# Shaping a minibinder against a DprA winged helix domain

The surface the binder covers combines an arginine-rich N-terminal loop with a helical face of hydrophobic and charged side chains. It belongs to a DprA winged helix domain-containing protein from Chloroflexota, and the 92-residue binder meets it mainly with two helices.

Target sequence: MPRREWSRPFPEIKAQILRVLQTDTAHSSDTLVQATGLPFEDVISALRMLRHSGELDFEPEWAGEGVMSAAHNVRLREPNPSSQDH

Starting binder: EIYVYDYEEALDAIYGLIEKGKNADILIYADMTVDDFYAIIEDLRKYFLYDVEILSVRIEEENGKKNSVFKIKVSDGGKEVILTIKLLKLNQ

Co-folded model of the target and the binder:
């Protein structure tokens, strides 16, 4: 079973992505890679997981094989107090 | 109950359950071996920095087939979940 290697602990990746999203309002996976300096695969995987958990949202772009190649309109899902429990 | 087919699905499911704060014992059927599952546990500890406690391990026999069943507690220091993982693949 292929394992995923992260360049650093996930909480650090998550914190960097969320910090950028709190500072600026318009982001994609590409601008998040540029702003954080994180590897593309770390950003893409983290965005997928954070959307799955309900912490952020975006519109996915799929490659021809159904692999997510980009994320657009990345935004925090929990603007207080409008967050909902999932 | 949840069914996961690979490494990424298992991570997604476990991460989502902890972050949503589900308190119920959740049953996960995992299409992986015991060795694969220990790799999941290792990576939860190493990359996600979770505290993972194995509460019990038992063997269930069904139609002559033996499946390992793990009960684990996963915690981030505040939130925690109890998971029952039924492994569907035998070690090689």
């Amino acid at each position: 079973m292929p394992r995923r290697e992260w360049s650093r602990p996930f909480p650090e990746i998550k914190a960097q992505i969320l910090r950028v999203l709190q500072t600026d309002t318009a982001h994609s996976s590409d601008t998040l890679v540029q702003a954080t300096g994180l590897p593309f695969e770390d950003v893409i995987s983290a965005l997928r997981m954070l959307r799955h958990s309900g912490e952020l949202d975006f519109e996915p772009e799929w490659a021809g094989e159904g692999v997510m190649s980009a994320a657009h309109n990345v935004r925090l899902r929990e603007p207080n107090p409008s967050s909902q429990d999932h | 109950e949840i069914y996961v087919y690979d490494y990424e699905e298992a991570l997604d499911a476990i991460y989502g359950l902890i972050e949503k704060g589900k308190n119920a014992d959740i049953l996960i059927y995992a299409d992986m071996t015991v060795d694969d599952f220990y790799a999941i546990i290792e990576d939860l500890r190493k990359y996600f920095l979770y505290d993972v406690e194995i509460l019990s391990v038992r063997i269930e026999e069904e139609n002559g087939k033996k499946n390992s069943v793990f009960k684990i507690k996963v915690s981030d220091g505040g939130k925690e979940v109890i998971l029952t993982i039924k492994l569907l693949k035998l070690n090689q």

All structures and binding effects here come from computation, not measurement. Each round mutates the binder and is compared with the working design, the best one so far.

## Along the two binder helices

Round 1 makes G16→S in helix 1, where glycine only grazes target S53. The mutation is expected to enhance affinity. Serine rests against S53, probably filling a small gap, although binder D12 trades its salt bridge to target R48 for contact with M49. S16 enters the working design.

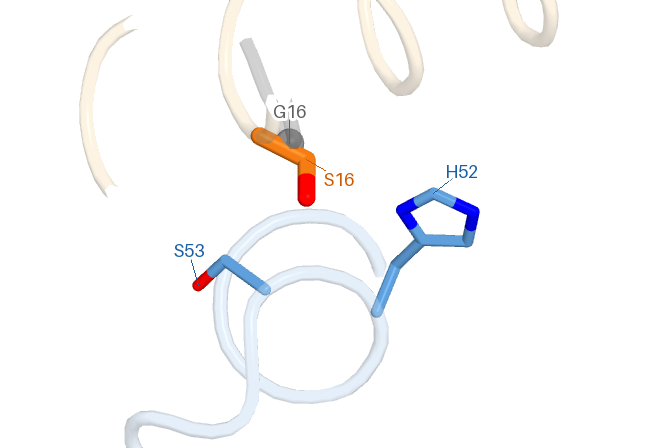
G16→S beside target H52 and S53, with the old side chain gray, the new one orange and target residues blue. Throughout, dashed lines are the polar contacts of just the one model drawn; the text follows the consensus of the predictions, so the two can differ.

Round 2 combines A13→P, E19→N, D43→K and Y47→R. On the target, A13 brushes H52, E19 pairs with K14, D43 pairs with R3, and Y47 lies against E5 and W6. Computed binding goes down sharply, and no reliable complex emerges. Proline may disrupt helix 1, and the new positive charges may repel the target's arginines. The set is dropped.

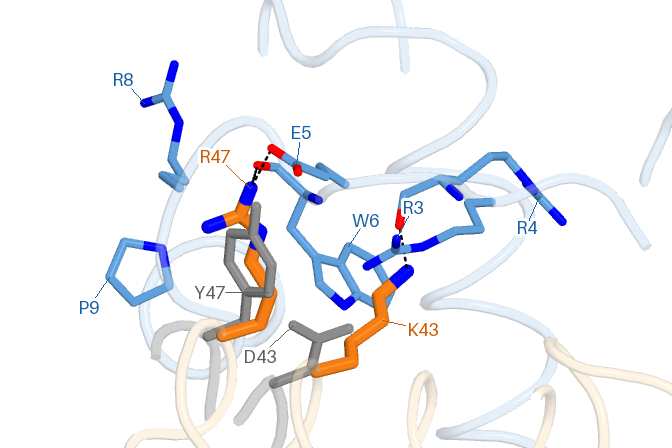
Y47→R and D43→K near target R3, R4, E5 and W6.

Round 3 brings E8→D, D36→H, I40→M and F48→I. E8 forms a salt bridge with target R48, D36 and I40 touch target M1, and F48 in helix 2 sits against target W6, F10 and M49. The combination is predicted to diminish binding and is discarded. D8 pairs with target R4 as well as R48, but I48 retains only F10, and contact with M1 fades. Lost hydrophobic packing plausibly outweighs the added charge pair.

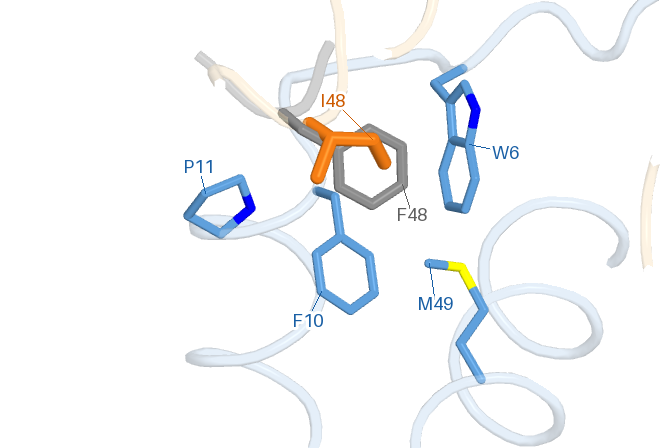
F48→I with target W6, F10, P11 and M49.

Round 4 pairs A13→Y with E19→H in helix 1. A13 scarcely reaches target H52, while E19 bridges to target K14 but lies near the like-charged E55. Computed binding goes up. Y13 leans on H52, and H19 hydrogen-bonds to E55. Added packing, relief of repulsion or both may explain the gain, and both mutations are kept.

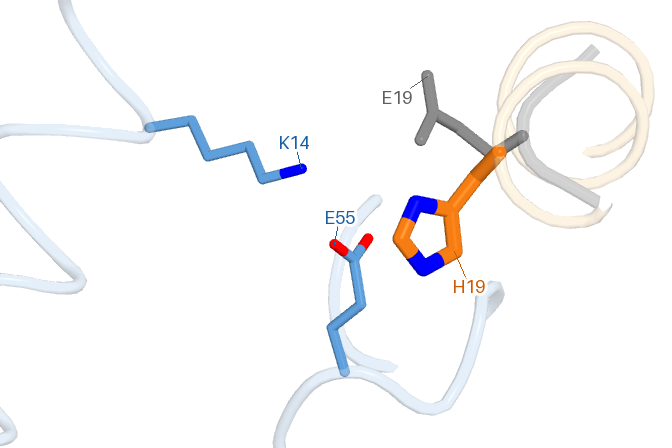
E19→H with target K14 and E55.

## The binder's aromatic contacts

Round 5 tests H19→F and F48→R. H19 bonds to target E55, and F48 contacts target F10 and M49. The pair is predicted to be very harmful, leaving no dependable binding pose, and is rejected. Phenylalanine cannot replace histidine's hydrogen bond, and arginine would push a charge into a hydrophobic patch.

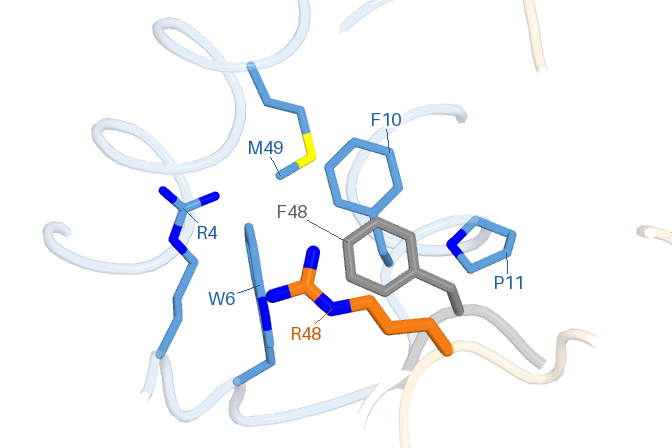
F48→R laid onto the earlier design's pose, near target W6, F10 and M49.

Round 6 introduces E8→A and Y15→H. E8 pairs with target R48. Y15, in helix 1, spreads across target F10, M49, L50 and S53 and hydrogen-bonds to K14 and E55. These mutations are expected to reduce affinity greatly. H15 holds only F10 and M49, apparently too short to reach the polar partners, and A8 gives up the salt bridge. Neither is retained.

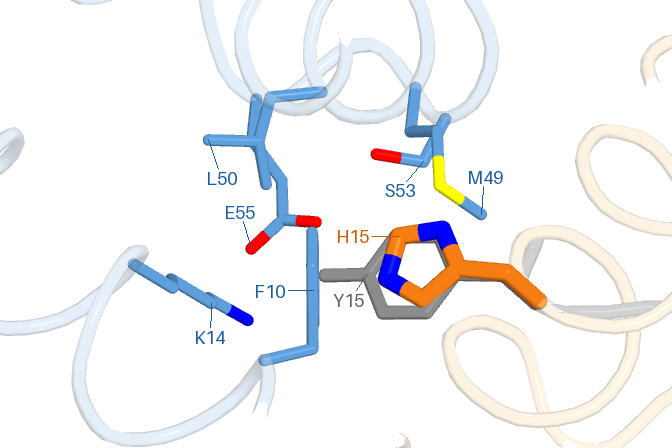
Y15→H with target F10, K14, M49 and E55.

Round 7 makes Y7→M, L11→A, Y15→P and F48→Y. Y7 covers target M1, R3 and R4, L11 touches R4 and M49, and Y15 and F48 share F10 and M49. Computed binding falls steeply, with no trustworthy pose. Smaller side chains and a proline within helix 1 could dismantle the hydrophobic center of the interface. The working design stands.

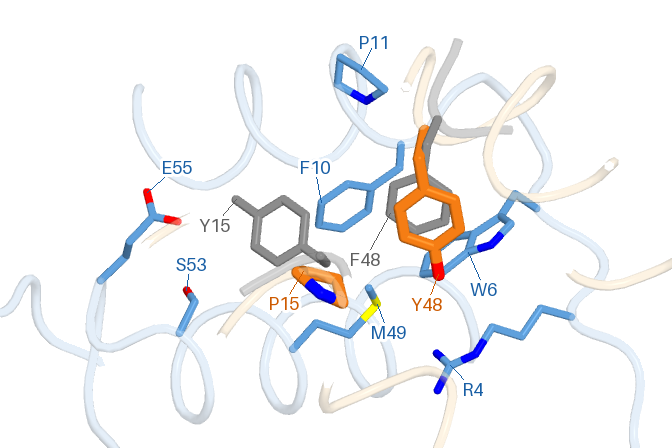
Y15→P and F48→Y near target W6, F10, M49 and E55.

Round 8 tries Y7→L, K22→E, M32→F and Y47→V. Y7 lies along the target's N-terminus, K22 has no stable partner, and M32 touches target M1. Y47 contacts target E5 and W6, with a backbone hydrogen bond to F10. The set is predicted to diminish binding markedly and is abandoned. V47 preserves the backbone bond and W6 contact, but L7 keeps only R3, and F32 leaves M1. A looser hold on the N-terminal loop is the likely cost.

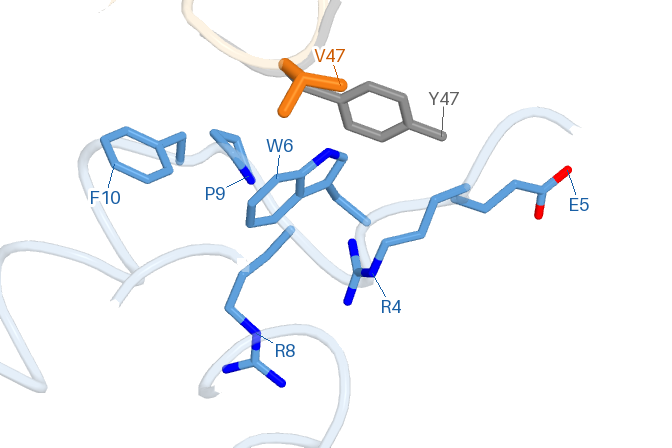
Y47→V with target E5, W6, P9 and F10.

## Between target M1 and R48

Round 9 combines E8→Q, D12→E, I41→V and E80→T. E8 and D12 both pair with target R48, and D12 also meets R4 and H52. Neither I41 nor E80 steadily touches the target. The combination is predicted to boost binding, and all four mutations carry forward.

Q8 hydrogen-bonds to the side chain and backbone of target S45, rests on R48, and forms a backbone bond with M1. The longer E12 keeps the R48 salt bridge while lying against M49 and H52, and binder D6 now bonds to target M1. This network seems to secure both the target's N-terminus and its helix.

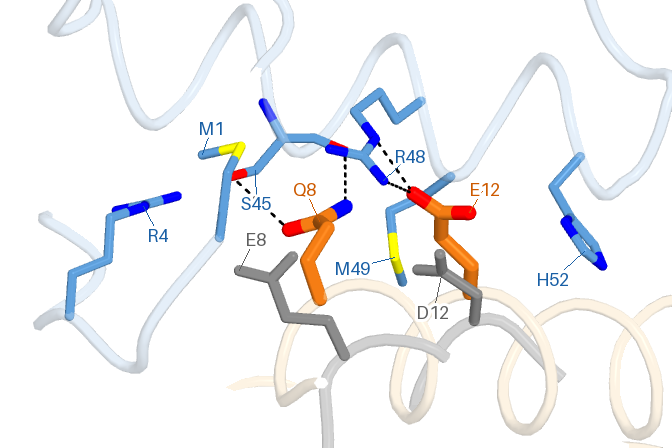
D12→E and E8→Q with target M1, S45, R48 and H52.

Round 10 applies Q8→E alone, reversing the mutation at the residue that links target M1, S45 and R48. Computed binding goes down substantially. E8 recovers its salt bridge, but the bonds to S45 and M1 vanish, including that from binder D6. Glutamine's amide can donate hydrogen bonds, whereas a carboxylate cannot, which probably matters more here than complementary charge. Q8 stays.

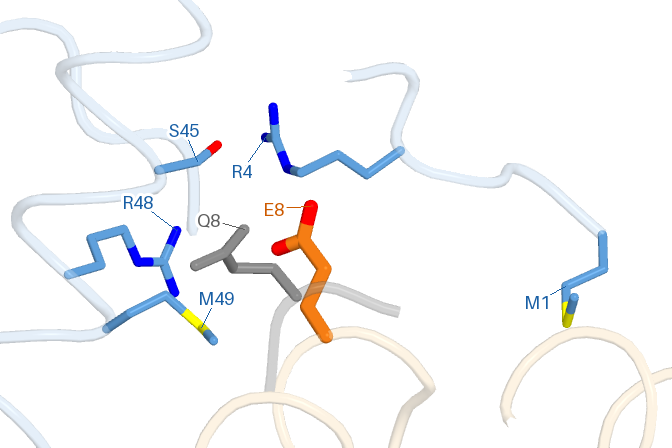
Q8→E with target M1, S45 and R48.

## The W6, F10 and M49 patch and its surroundings

Round 11 makes only F48→L, replacing the ring that contacts target W6, F10 and M49. This is expected to reduce affinity considerably. Leucine keeps F10 and M49 but misses W6, and binder Y7 and Q8 lose hydrogen bonds to the target's loop. Hydrophobicity alone seems insufficient, and phenylalanine is retained.

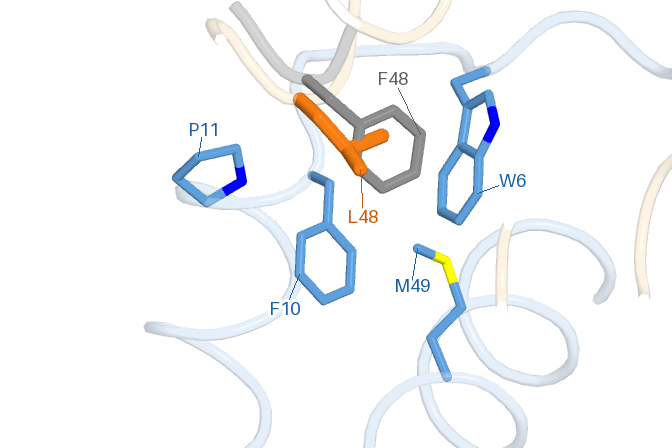
F48→L with target W6, F10 and M49.

Round 12 brings Q8→R, E12→L, K20→Y and F48→W. Q8 bonds to target M1 and S45, E12 pairs with R48, K20 grazes H52 and S53, and F48 occupies the hydrophobic patch. The set is predicted to be very harmful. Y20 gains a bond to the backbone of target S53, and W48 keeps its predecessor's partners. However, L12 forfeits the salt bridge and the new arginine approaches target R48, probably replacing attraction with repulsion. None is adopted.

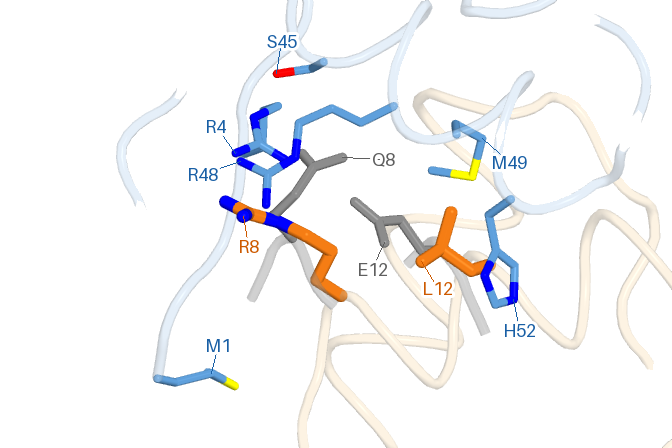
Q8→R and E12→L with target M1, S45, R48 and M49.

Round 13 isolates F48→W, at the position facing target W6, F10 and M49. Computed binding drops sharply, so F48 stays. Tryptophan touches the same residues, and these contacts do not explain the loss. Its bulk may displace neighbors, since binder L11 loses target W6 and Q8 loses its backbone bond to M1. This mutation could also account for much of round 12's result.

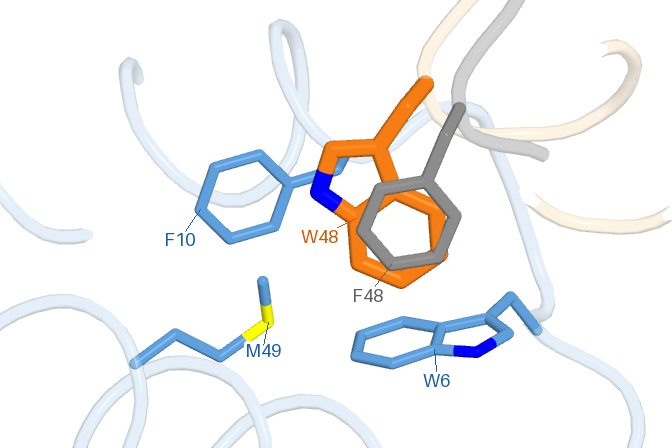
F48→W with target W6, F10 and M49.

Round 14 tests Y7→S, Q8→Y, A39→E and L49→E. On the target, Y7 contacts P2 and R3 and bonds to W6, Q8 links M1 with S45, A39 touches R3, and L49 rests on P9. Together they are predicted to diminish binding severely and are set aside. Y8 keeps a bond to the S45 backbone and E39 still touches R3, but S7 and E49 hardly reach the target. Binder L11 also loses W6 and M49, suggesting a general loosening.

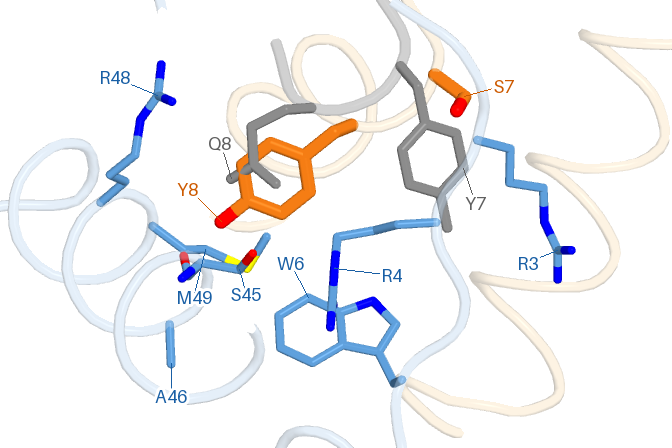
Q8→Y and Y7→S near target R3, W6, S45 and R48.

Round 15 pairs E42→W with F48→V in helix 2. E42 forms a salt bridge with target R3, and F48 covers the hydrophobic patch. The pair is expected to reduce affinity greatly. W42 finds no lasting partner, and valine, probably too small, only skims the patch. Both are discarded.

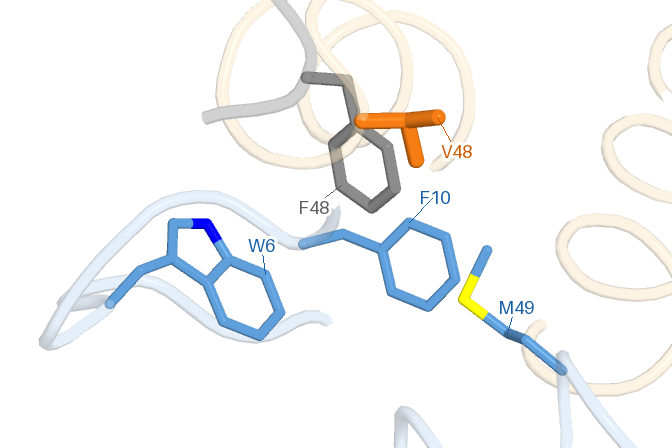
F48→V with target W6, F10 and M49.

## Charged and polar partners on the target

Round 16 makes E42→R alone, changing the acid that pairs with target R3. The mutation is predicted to be strongly harmful. Arginine now faces arginine, and binder D6 and Y7 lose hydrogen bonds to the target's loop, suggesting that repulsion unsettles that segment. E42 remains.

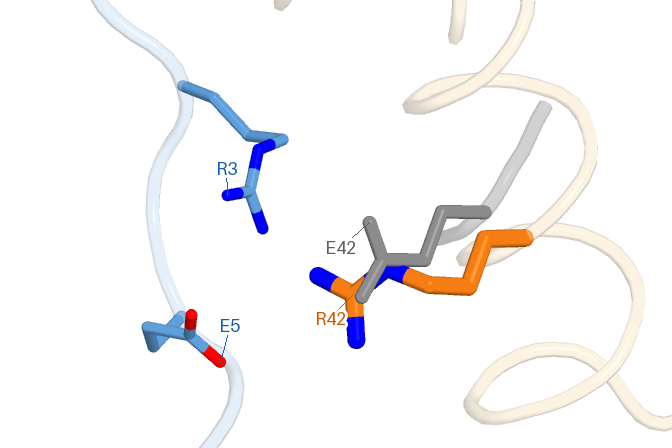
E42→R with target R3 and E5.

Round 17 combines E9→D, Y15→F, A39→D and Y47→R. E9 brushes target R48, Y15 bonds to K14 and E55, A39 touches R3, and Y47 meets W6 and F10. Computed binding goes far down, and no credible pose remains. Losing the Y15 hydroxyl or placing arginine near the basic loop could be responsible, but the effects cannot be separated. The working design is unchanged.

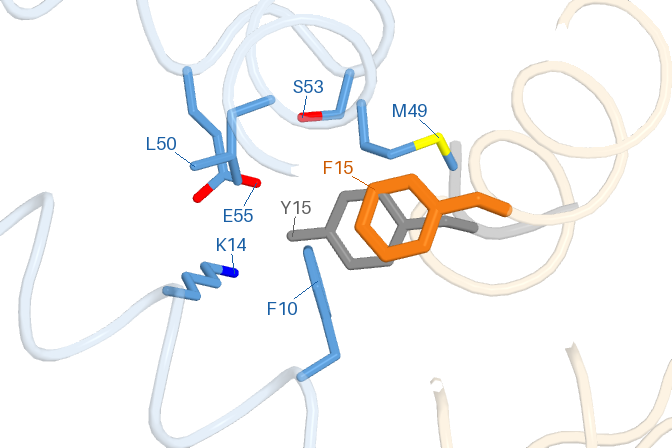
Y15→F with target F10, K14, M49 and E55.

## What the target wants

The best design comes from round 9 and carries E8→Q, D12→E, A13→Y, G16→S, E19→H, I41→V and E80→T. Its modelled interface is confident, and it is predicted to bind far better than the starting binder.

Final binder: EIYVYDYQEALEYIYSLIHKGKNADILIYADMTVDDFYAIVEDLRKYFLYDVEILSVRIEEENGKKNSVFKIKVSDGGKTVILTIKLLKLNQ

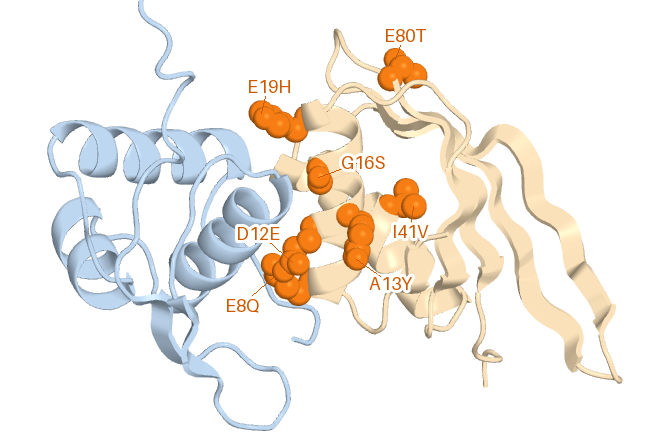
The final complex, with the target pale blue, the binder pale orange and side chains that differ from the start as orange spheres.

The predictions favor a hydrophobic center in which binder L11, Y15 and F48 cover target W6, F10 and M49. Position 48 prefers phenylalanine over both leucine and tryptophan. Tyrosine appears to suit position 15 by combining packing with bonds to target K14 and E55, though it is never mutated alone.

Around that center, they favor glutamine at binder position 8 for target M1 and S45, serine at 16 for S53, and an acid at 42 for R3. With support only from combined mutations, they also favor E12 against target R48, Y13 against H52, H19 against E55, and Y7 and Y47 along the N-terminal loop.

The predictions argue against positive charges facing target R3 or R48, prolines in helix 1, smaller replacements for the aromatic contacts, and trading the hydrogen bonds of binder Q8 for a salt bridge.